# Mutating a minibinder against a Helicobacter MmcQ/YjbR protein

The target is a MmcQ/YjbR family DNA-binding protein from Helicobacter.

Target sequence: MKIFKSQNAKNLCIYAKEKYGDELEFLWKKSKNAILRKKKSKKWYAAFCVIDKTQLGLQEEGLVEIVNLKLDPQDVLAFVDNQKCFKAYHMNKKHWISILLEGDTLSLQELCGFLDESYALA

Starting minibinder: SLDMFDPENLAELRARVRAVIRARDSGEDLSEDEFEHRIRKAFRETVKRRLEREASGEVQVSEAQRQENKRKYIAFFGNPGALIAALQ

This is the structural model for those sequences.
């Protein structure tokens, strides 16, 4: 069974299910990557990944769960801190941001706010 | 607290937020998502102007202050209700 381990990922999925009626889709047979997309338009508003921390530019090695969320391109500078929020991994860096789901990161309330904005932008 | 913004920029943010609230209260058909999106838009445009002034050197800020401001930007962006309360 493909699931994400972090409590933040689980809680974001519960939140999206309750608010938007959406569930994770695992579109690649040999990948743990999953997405949330709008039911009618099919536009993606979240992409969940497991990546090595070094792929975010961190000095530590090790796997970590992240979520990619849409942002207005002008907001990337405001919110990228290279500690919790990063220029997007594998997504268009002008329109997406990567956020750690584990460790010292955003609160669930903050994560849900960013998810809601991504949904609005999609 | 929003003390990182200049008084002029804070007044403009407050005015834009009040306009969004008035639109909802006057019966404009705004979903909660669209309401919050408009509040976030006003906020991020204010943050953008502040960051432009920092980049140009018009405002000087220490690295420690810059990181604290970024934490506040994330917190208020994630919680439009808290932003509205802070603008009172």
């Amino acid at each position: 069974m493909k699931i994400f381990k972090s409590q933040n990922a689980k809680n974001l999925c519960i939140y999206a299910k309750e608010k938007y009626g959406d569930e994770l889709e695992f579109l690649w047979k040999k990948s743990k990557n999953a997405i949330l997309r709008k039911k009618k338009s099919k536009k993606w508003y979240a992409a969940f990944c497991v990546i090595d921390k070094t792929q975010l530019g961190l000095q530590e090695e090790g796997l970590v769960e992240i979520v990619n969320l849409k942002l207005d391109p002008q907001d990337v500078l405001a919110f990228v801190d290279n500690q919790k929020c990063f220029k997007a991994y594998h997504m268009n860096k002008k329109h997406w941001i990567s956020i750690l789901l584990e460790g010292d990161t955003l609160s669930l309330q903050e994560l849900c706010g960013f998810l809601d904005e991504s949904y609005a932008l999609a | 607290s929003l003390d990182m913004f200049d008084p002029e920029n804070l007044a403009e943010l407050r005015a834009r937020v009040r306009a969004v609230i008035r639109a909802r209260d006057s019966g404009e058909d705004l979903s909660e998502d669209e309401f919050e999106h408009r509040i976030r838009k006003a906020f991020r445009e204010t943050v953008k102007r502040r960051l432009e002034r920092e980049a140009s050197g018009e405002v000087q800020v220490s690295e420690a202050q810059r990181q604290e401001n970024k934490r506040k930007y994330i917190a208020f962006f994630g919680n439009p209700g808290a932003l509205i309360a802070a603008l009172q």

All structures and binding effects described here are predicted by computation, not measured.

## Round 1: G78M

G78M is predicted to be damaging. Binder Gly78, on helix 3, just grazes target Gln109, Glu110, Gly113 and Phe114, and the methionine variant cannot be placed reliably. The helices probably approach too closely here to admit a long side chain. The starting design remains the incumbent.

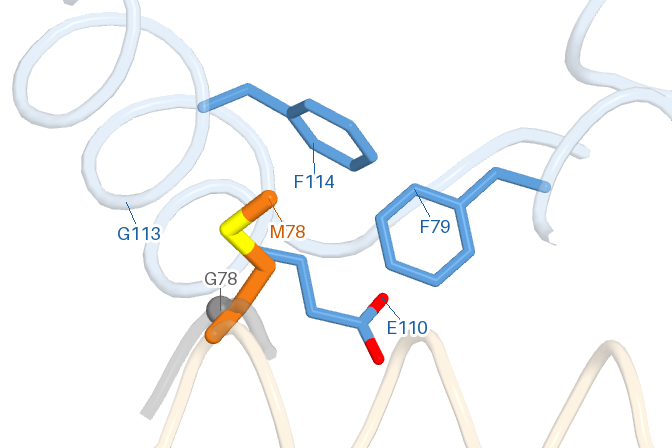
G78M, with the old residue in gray, the new in orange, and target Phe79, Glu110, Gly113 and Phe114 in blue. These views use one predicted model apiece and draw its polar contacts as dashes; the text follows the consensus of the predictions, so the two can differ.

## Round 2: K48D/Q67L/F77I

With K48D/Q67L/F77I, predicted affinity falls. In the incumbent, Lys48 rests against target Gln74, Gln67 brushes target Gln83, and Phe77 nestles among target Leu71, Phe79, Phe114 and Glu117. The variant has no dependable binding mode. Losing a ring from that largely hydrophobic pocket is a plausible cause, though this round cannot separate the mutations.

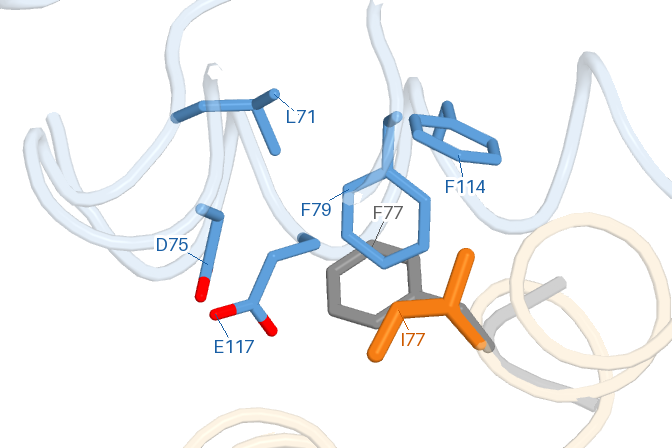
F77I laid onto the incumbent's pose, near target Leu71, Phe79 and Phe114.

## Round 3: R40I/N79S

R40I/N79S is a predicted loss. Binder Arg40, on helix 2, forms a salt bridge with target Glu117 and hydrogen-bonds to the backbone of target Gly113, while the binder's loop residue Asn79 hydrogen-bonds to target Gln109. The variant's placement is uncertain, but isoleucine cannot replace arginine's polar interactions, and serine may be too short to reach.

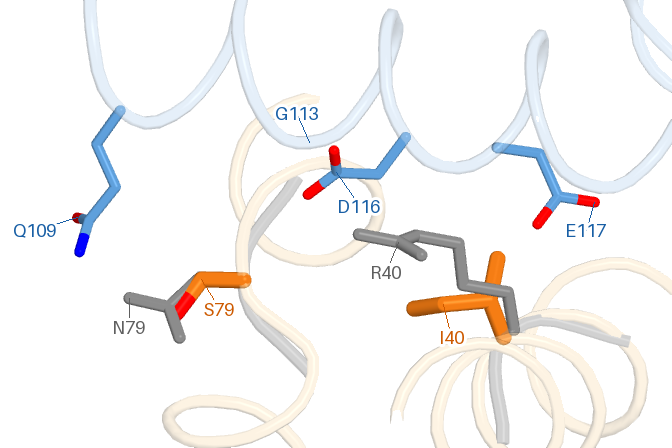
R40I/N79S superimposed on the incumbent's pose, with target Gln109, Gly113, Asp116 and Glu117.

## Round 4: F77I

F77I alone is predicted to destabilize the complex. No convincing docked structure emerges, so this mutation is harmful even without its partners from round 2. Short, branched isoleucine presumably cannot fill the space that a flat ring occupies beside target Phe79 and Phe114.

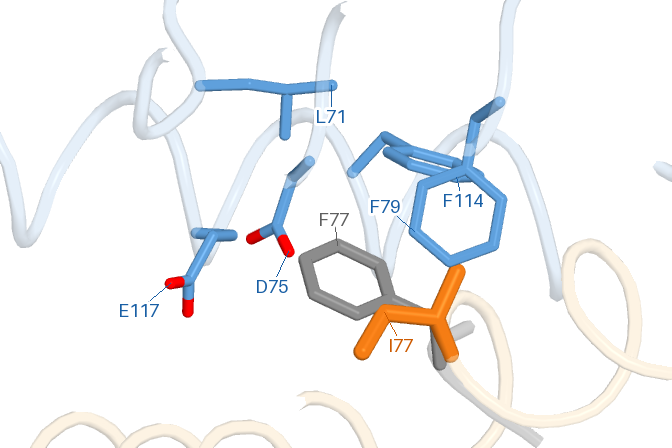
F77I among target Leu71, Asp75, Phe79, Phe114 and Glu117.

## Round 5: I74M/F76Y/F77Y

I74M/F76Y/F77Y is predicted to be advantageous and becomes the incumbent. Binder Met74, on helix 3, keeps isoleucine's contacts with target Phe79, Leu106 and Phe114 and also reaches target Cys85. Binder Tyr77 has the same neighbors as the phenylalanine it replaces, and neither ring at position 76 engages the target consistently. The longer, flexible methionine may fit the hydrophobic patch better, but its contribution is not isolated.

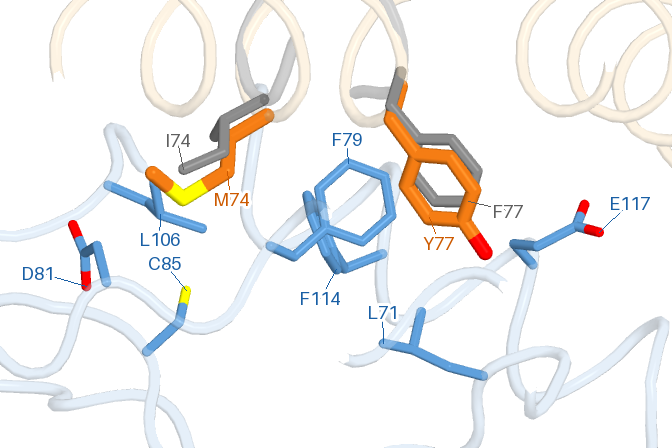
F77Y and I74M, with target Leu71, Phe79, Cys85, Leu106 and Phe114.

## Round 6: D33S/H37R/Y77F

Predicted affinity falls with D33S/H37R/Y77F. On binder helix 2, Ser33 reduces a salt bridge with target Lys19 to a hydrogen bond, and Arg37 leans on target Ala120, giving up histidine's hydrogen bond to target Glu117. Binder Phe77 keeps the pocket contacts. Elsewhere in the binder, Arg40 and Arg44 lose some packing, while Met74 picks up target Asp81. The weakened polar contacts of helix 2 seem the likeliest explanation.

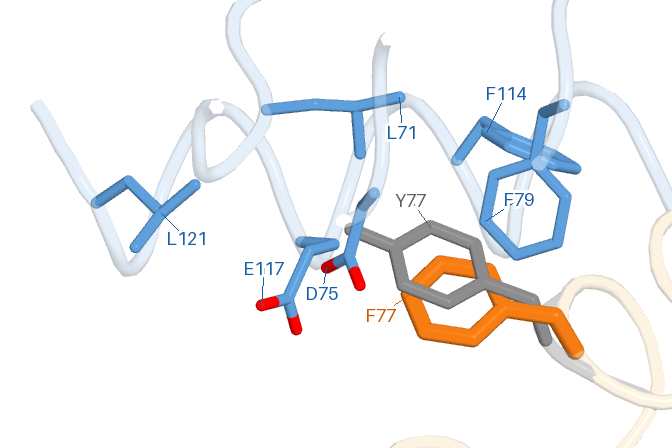
Y77F beside target Leu71, Phe79, Phe114, Glu117 and Leu121.

## Round 7: T46V/Q60E

T46V/Q60E gives a large predicted loss. Neither binder Thr46, on helix 2, nor Gln60, in the following loop, has a lasting contact with the target, and the variant cannot be docked with confidence. The contacts do not explain this result.

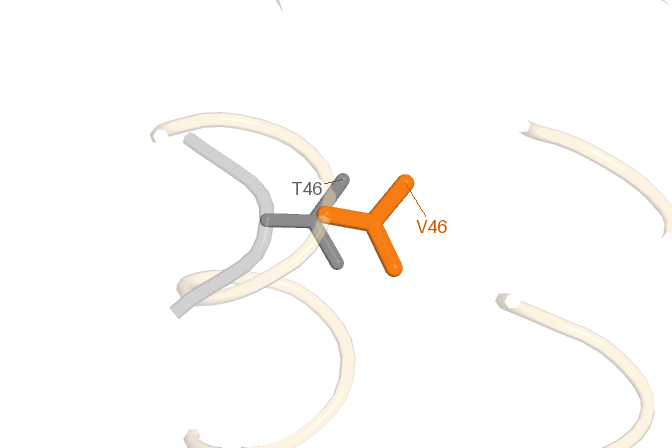
T46V, with no target residue near enough to draw.

## Round 8: A55E/R66S

A55E/R66S is predicted to be damaging. Binder positions 55, on helix 2, and 66, on helix 3, make no persistent target contact before or after. Binder Lys70 loses a hydrogen bond to the backbone of target Leu77, but binder Tyr77 gains one to target Asp75, and binder Met74 meets target Asp81. These mixed, indirect shifts offer no clear cause.

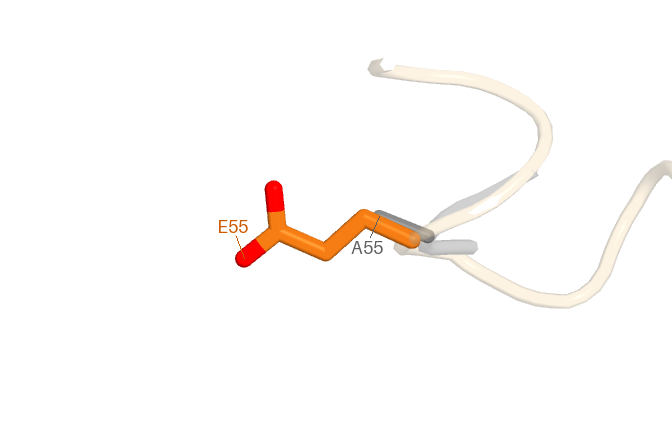
A55E, with no target residue within drawing range.

## Round 9: R66S/Y77F

R66S/Y77F gives a large predicted gain, and both mutations are carried forward. Binder Ser66 stays out of the interface, while binder Phe77 retains its pocket contacts and adds target Asp75. Binder Arg44 gains a salt bridge to target Glu117 and packing against target Gln74, although binder Lys48 and Lys70 lose hydrogen bonds to target Gln74 and the Leu77 backbone, respectively.

Removing the hydroxyl may let the ring and the arginine settle better against the acidic rim of the pocket. However, each mutation has also appeared in a losing combination, and neither can be credited alone.

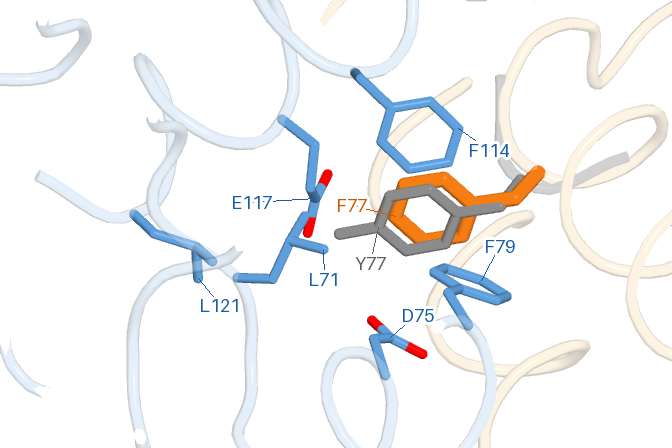
Y77F with target Leu71, Asp75, Phe79, Phe114 and Glu117.

## Round 10: Y73F/F77M/N79D

Y73F/F77M/N79D is predicted to destabilize the complex severely. Binder Tyr73 lies against target Phe79 in the incumbent, and the variant yields no trustworthy structure for comparison. Methionine removes the ring at binder position 77, and binder Asp79 would put a negative charge near target Gln109 and its acidic neighbor Glu110. Either could hurt, as could the lost hydroxyl.

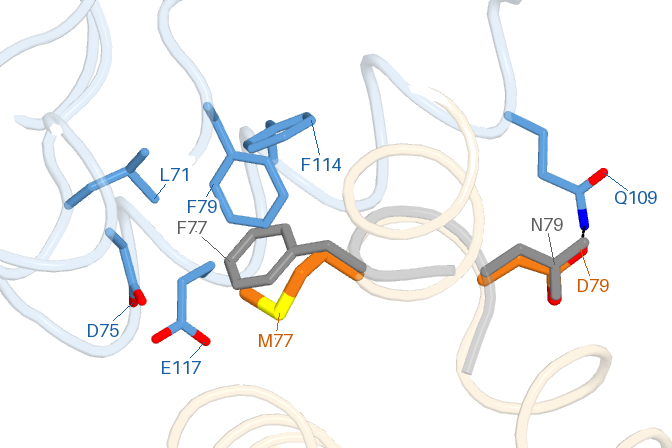
F77M and N79D near target Leu71, Phe79, Gln109 and Phe114.

## Round 11: H37R/R44K/K48T

With H37R/R44K/K48T, predicted affinity falls sharply. Binder Lys44 preserves the salt bridges to target Asp72, Asp75 and Glu117 but packs less extensively than arginine. Binder Arg37 loses histidine's hydrogen bond to target Glu117, and binder Thr48 hardly reaches target Gln74. Binder Arg40 also loses its bond to the backbone of target Gly113. Charge alone seems insufficient here, with reach and shape probably mattering too.

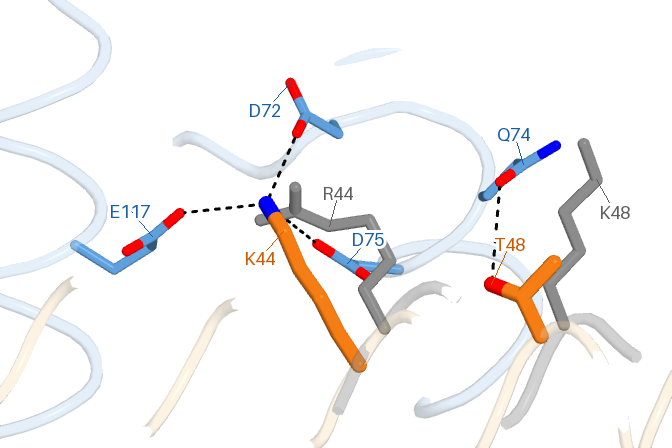
R44K and K48T facing target Asp72, Gln74, Asp75 and Glu117.

## Round 12: H37A/S56A/F77L

H37A/S56A/F77L is predicted to be strongly damaging. The variant's binding mode is unresolved, but alanine cannot make binder His37's hydrogen bond to target Glu117, and leucine lacks the broad face of binder Phe77. Binder Ser56 has no regular target contact to lose, making it a less obvious suspect.

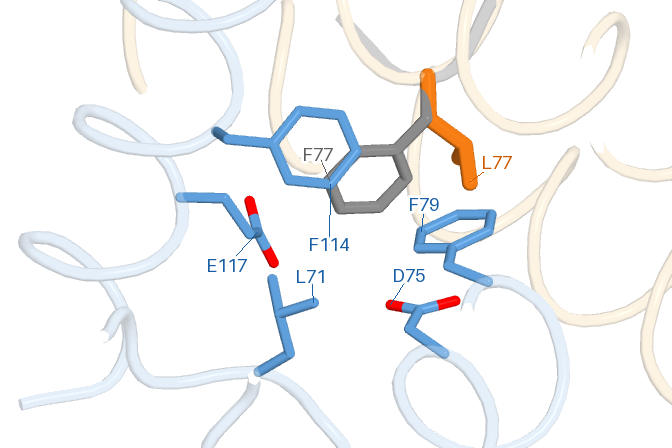
F77L overlaid on the incumbent's pose, with target Leu71, Phe79 and Phe114.

## Round 13: L51R/F77S

A large predicted loss follows from L51R/F77S. In the incumbent, Leu51 on helix 2 makes a nonpolar contact with target Ala78. No reliable complex is obtained for the variant, but arginine would bring charge to that spot, and a small, polar serine at binder position 77 would probably leave the pocket mostly empty.

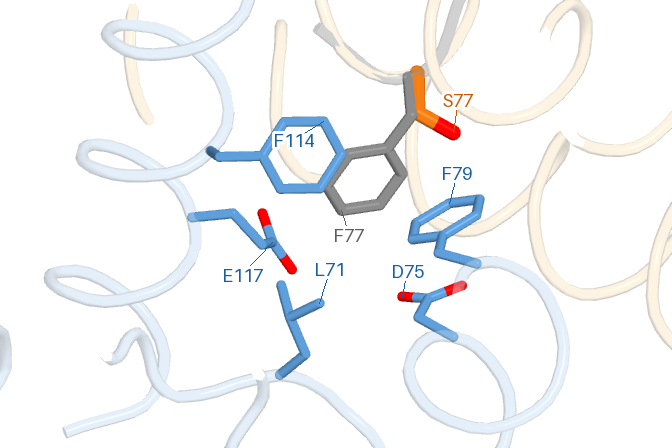
F77S laid onto the incumbent's pose, beside target Leu71, Phe79 and Phe114.

## Round 14: R44Y/M74I

Predicted affinity falls steeply with R44Y/M74I. Binder Tyr44 hydrogen-bonds to target Asp75 but, being neutral, forfeits the salt bridges to target Asp72, Asp75 and Glu117. Binder Ile74 no longer reaches target Cys85, and binder Lys70 loses a hydrogen bond to the backbone of target Ala78. Leaving the acidic cluster without its positive partner is plausibly the greater cost, though the mutations are tested together.

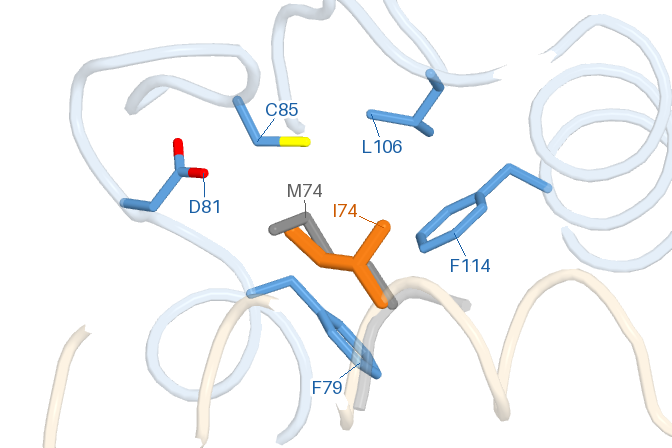
M74I against target Phe79, Asp81, Cys85, Leu106 and Phe114.

## Round 15: H37R/Y73R/M74I

H37R/Y73R/M74I is predicted to be highly destabilizing. Binder Arg73 still lies against target Phe79 and adds a hydrogen bond to the backbone of target Ala78. Binder Ile74 touches target Cys85 this time, so that contact does not require methionine. The clearer losses are on binder helix 2: Arg37 disengages, Arg40 releases target Gly113, and Arg44 loses packing against target Asp72. As in rounds 6 and 11, H37R accompanies a disturbed Arg40, suggesting that histidine helps position its neighbor.

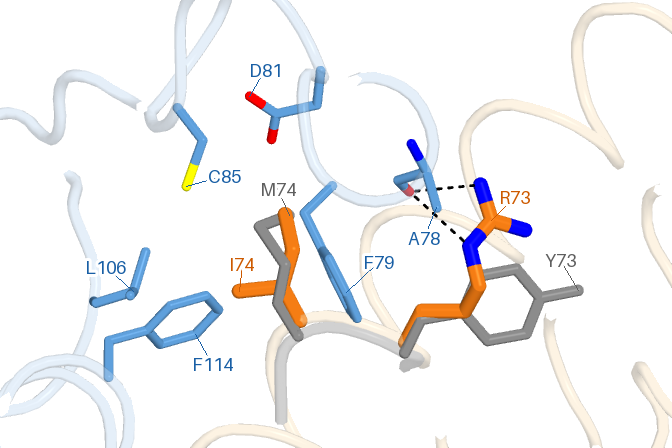
M74I and Y73R with target Ala78, Phe79, Cys85, Leu106 and Phe114.

## Round 16: Q60E

With Q60E, predicted affinity rises, and the variant becomes the incumbent. Neither glutamine nor glutamate at this binder loop position holds a target contact, so any effect is presumably indirect. The result casts suspicion on T46V in round 7, although the background differs.

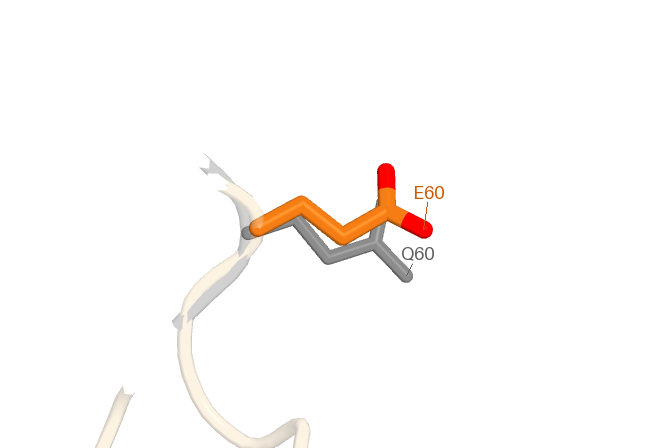
Q60E, with no target residue close enough to show.

## Round 17: K48Q/F77L

K48Q/F77L is predicted to be severely damaging. It alters both binder Lys48, which rests on target Gln74, and the ring in the pocket, and the variant finds no well-defined position on the target. Leucine is again not tested alone, but the outcome fits a need for an aromatic residue at binder position 77.

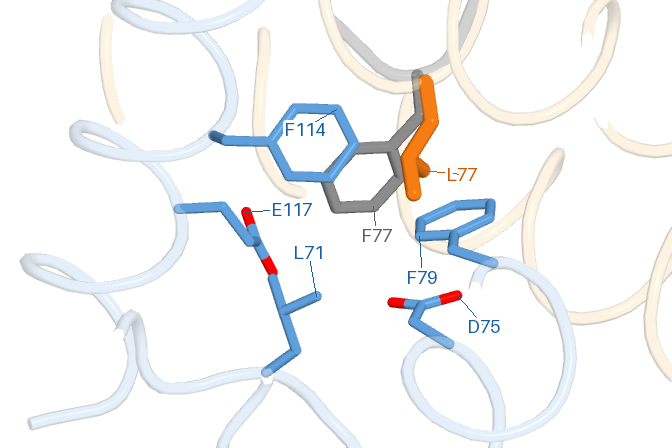
F77L superimposed on the incumbent's pose, among target Leu71, Phe79 and Phe114.

## The best design and what the target wants

The best design is the incumbent from round 16. It carries Q60E/R66S/I74M/F76Y, has a confidently modelled interface, and represents a large predicted gain over the start.

Final minibinder: SLDMFDPENLAELRARVRAVIRARDSGEDLSEDEFEHRIRKAFRETVKRRLEREASGEVEVSEAQSQENKRKYMAYFGNPGALIAALQ

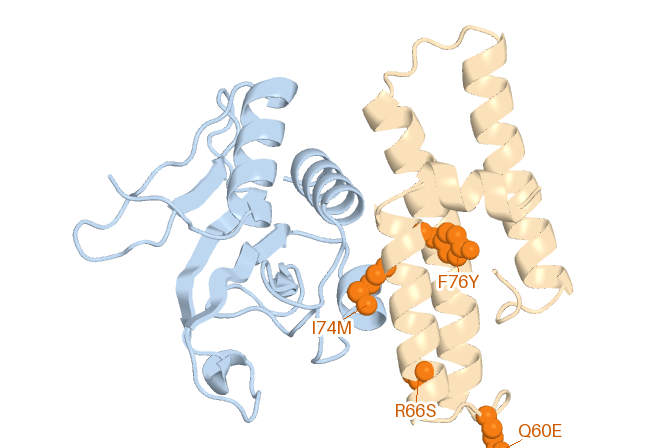
The final complex, with the target in pale blue, the binder in pale orange and side chains that differ from the start as orange spheres.

The predictions favor a hydrophobic anchor on binder helix 3. Position 77 wants an aromatic ring, phenylalanine in the best design, against target Leu71, Phe79 and Phe114. Every variant with a nonaromatic residue there fares worse. Alongside it, the binder keeps Met74 against target Cys85 and Leu106, Tyr73 against target Phe79, and a tiny Gly78 where space appears tight.

On binder helix 2, they favor Arg44 facing target Asp72, Asp75 and Glu117, with Arg40 and His37 hydrogen-bonding to the target's Gly113 backbone and Glu117, respectively. The binder's polar Asp33, Lys48, Lys70 and Asn79 and nonpolar Leu51 complete the rim.

Most of these preferences are inferred from combined mutations or retained contacts. With that caution, the predictions argue against removing the ring at binder position 77, adding bulk at 78, replacing the histidine and arginines at 37, 40 and 44, or assuming that positions outside the interface can change freely.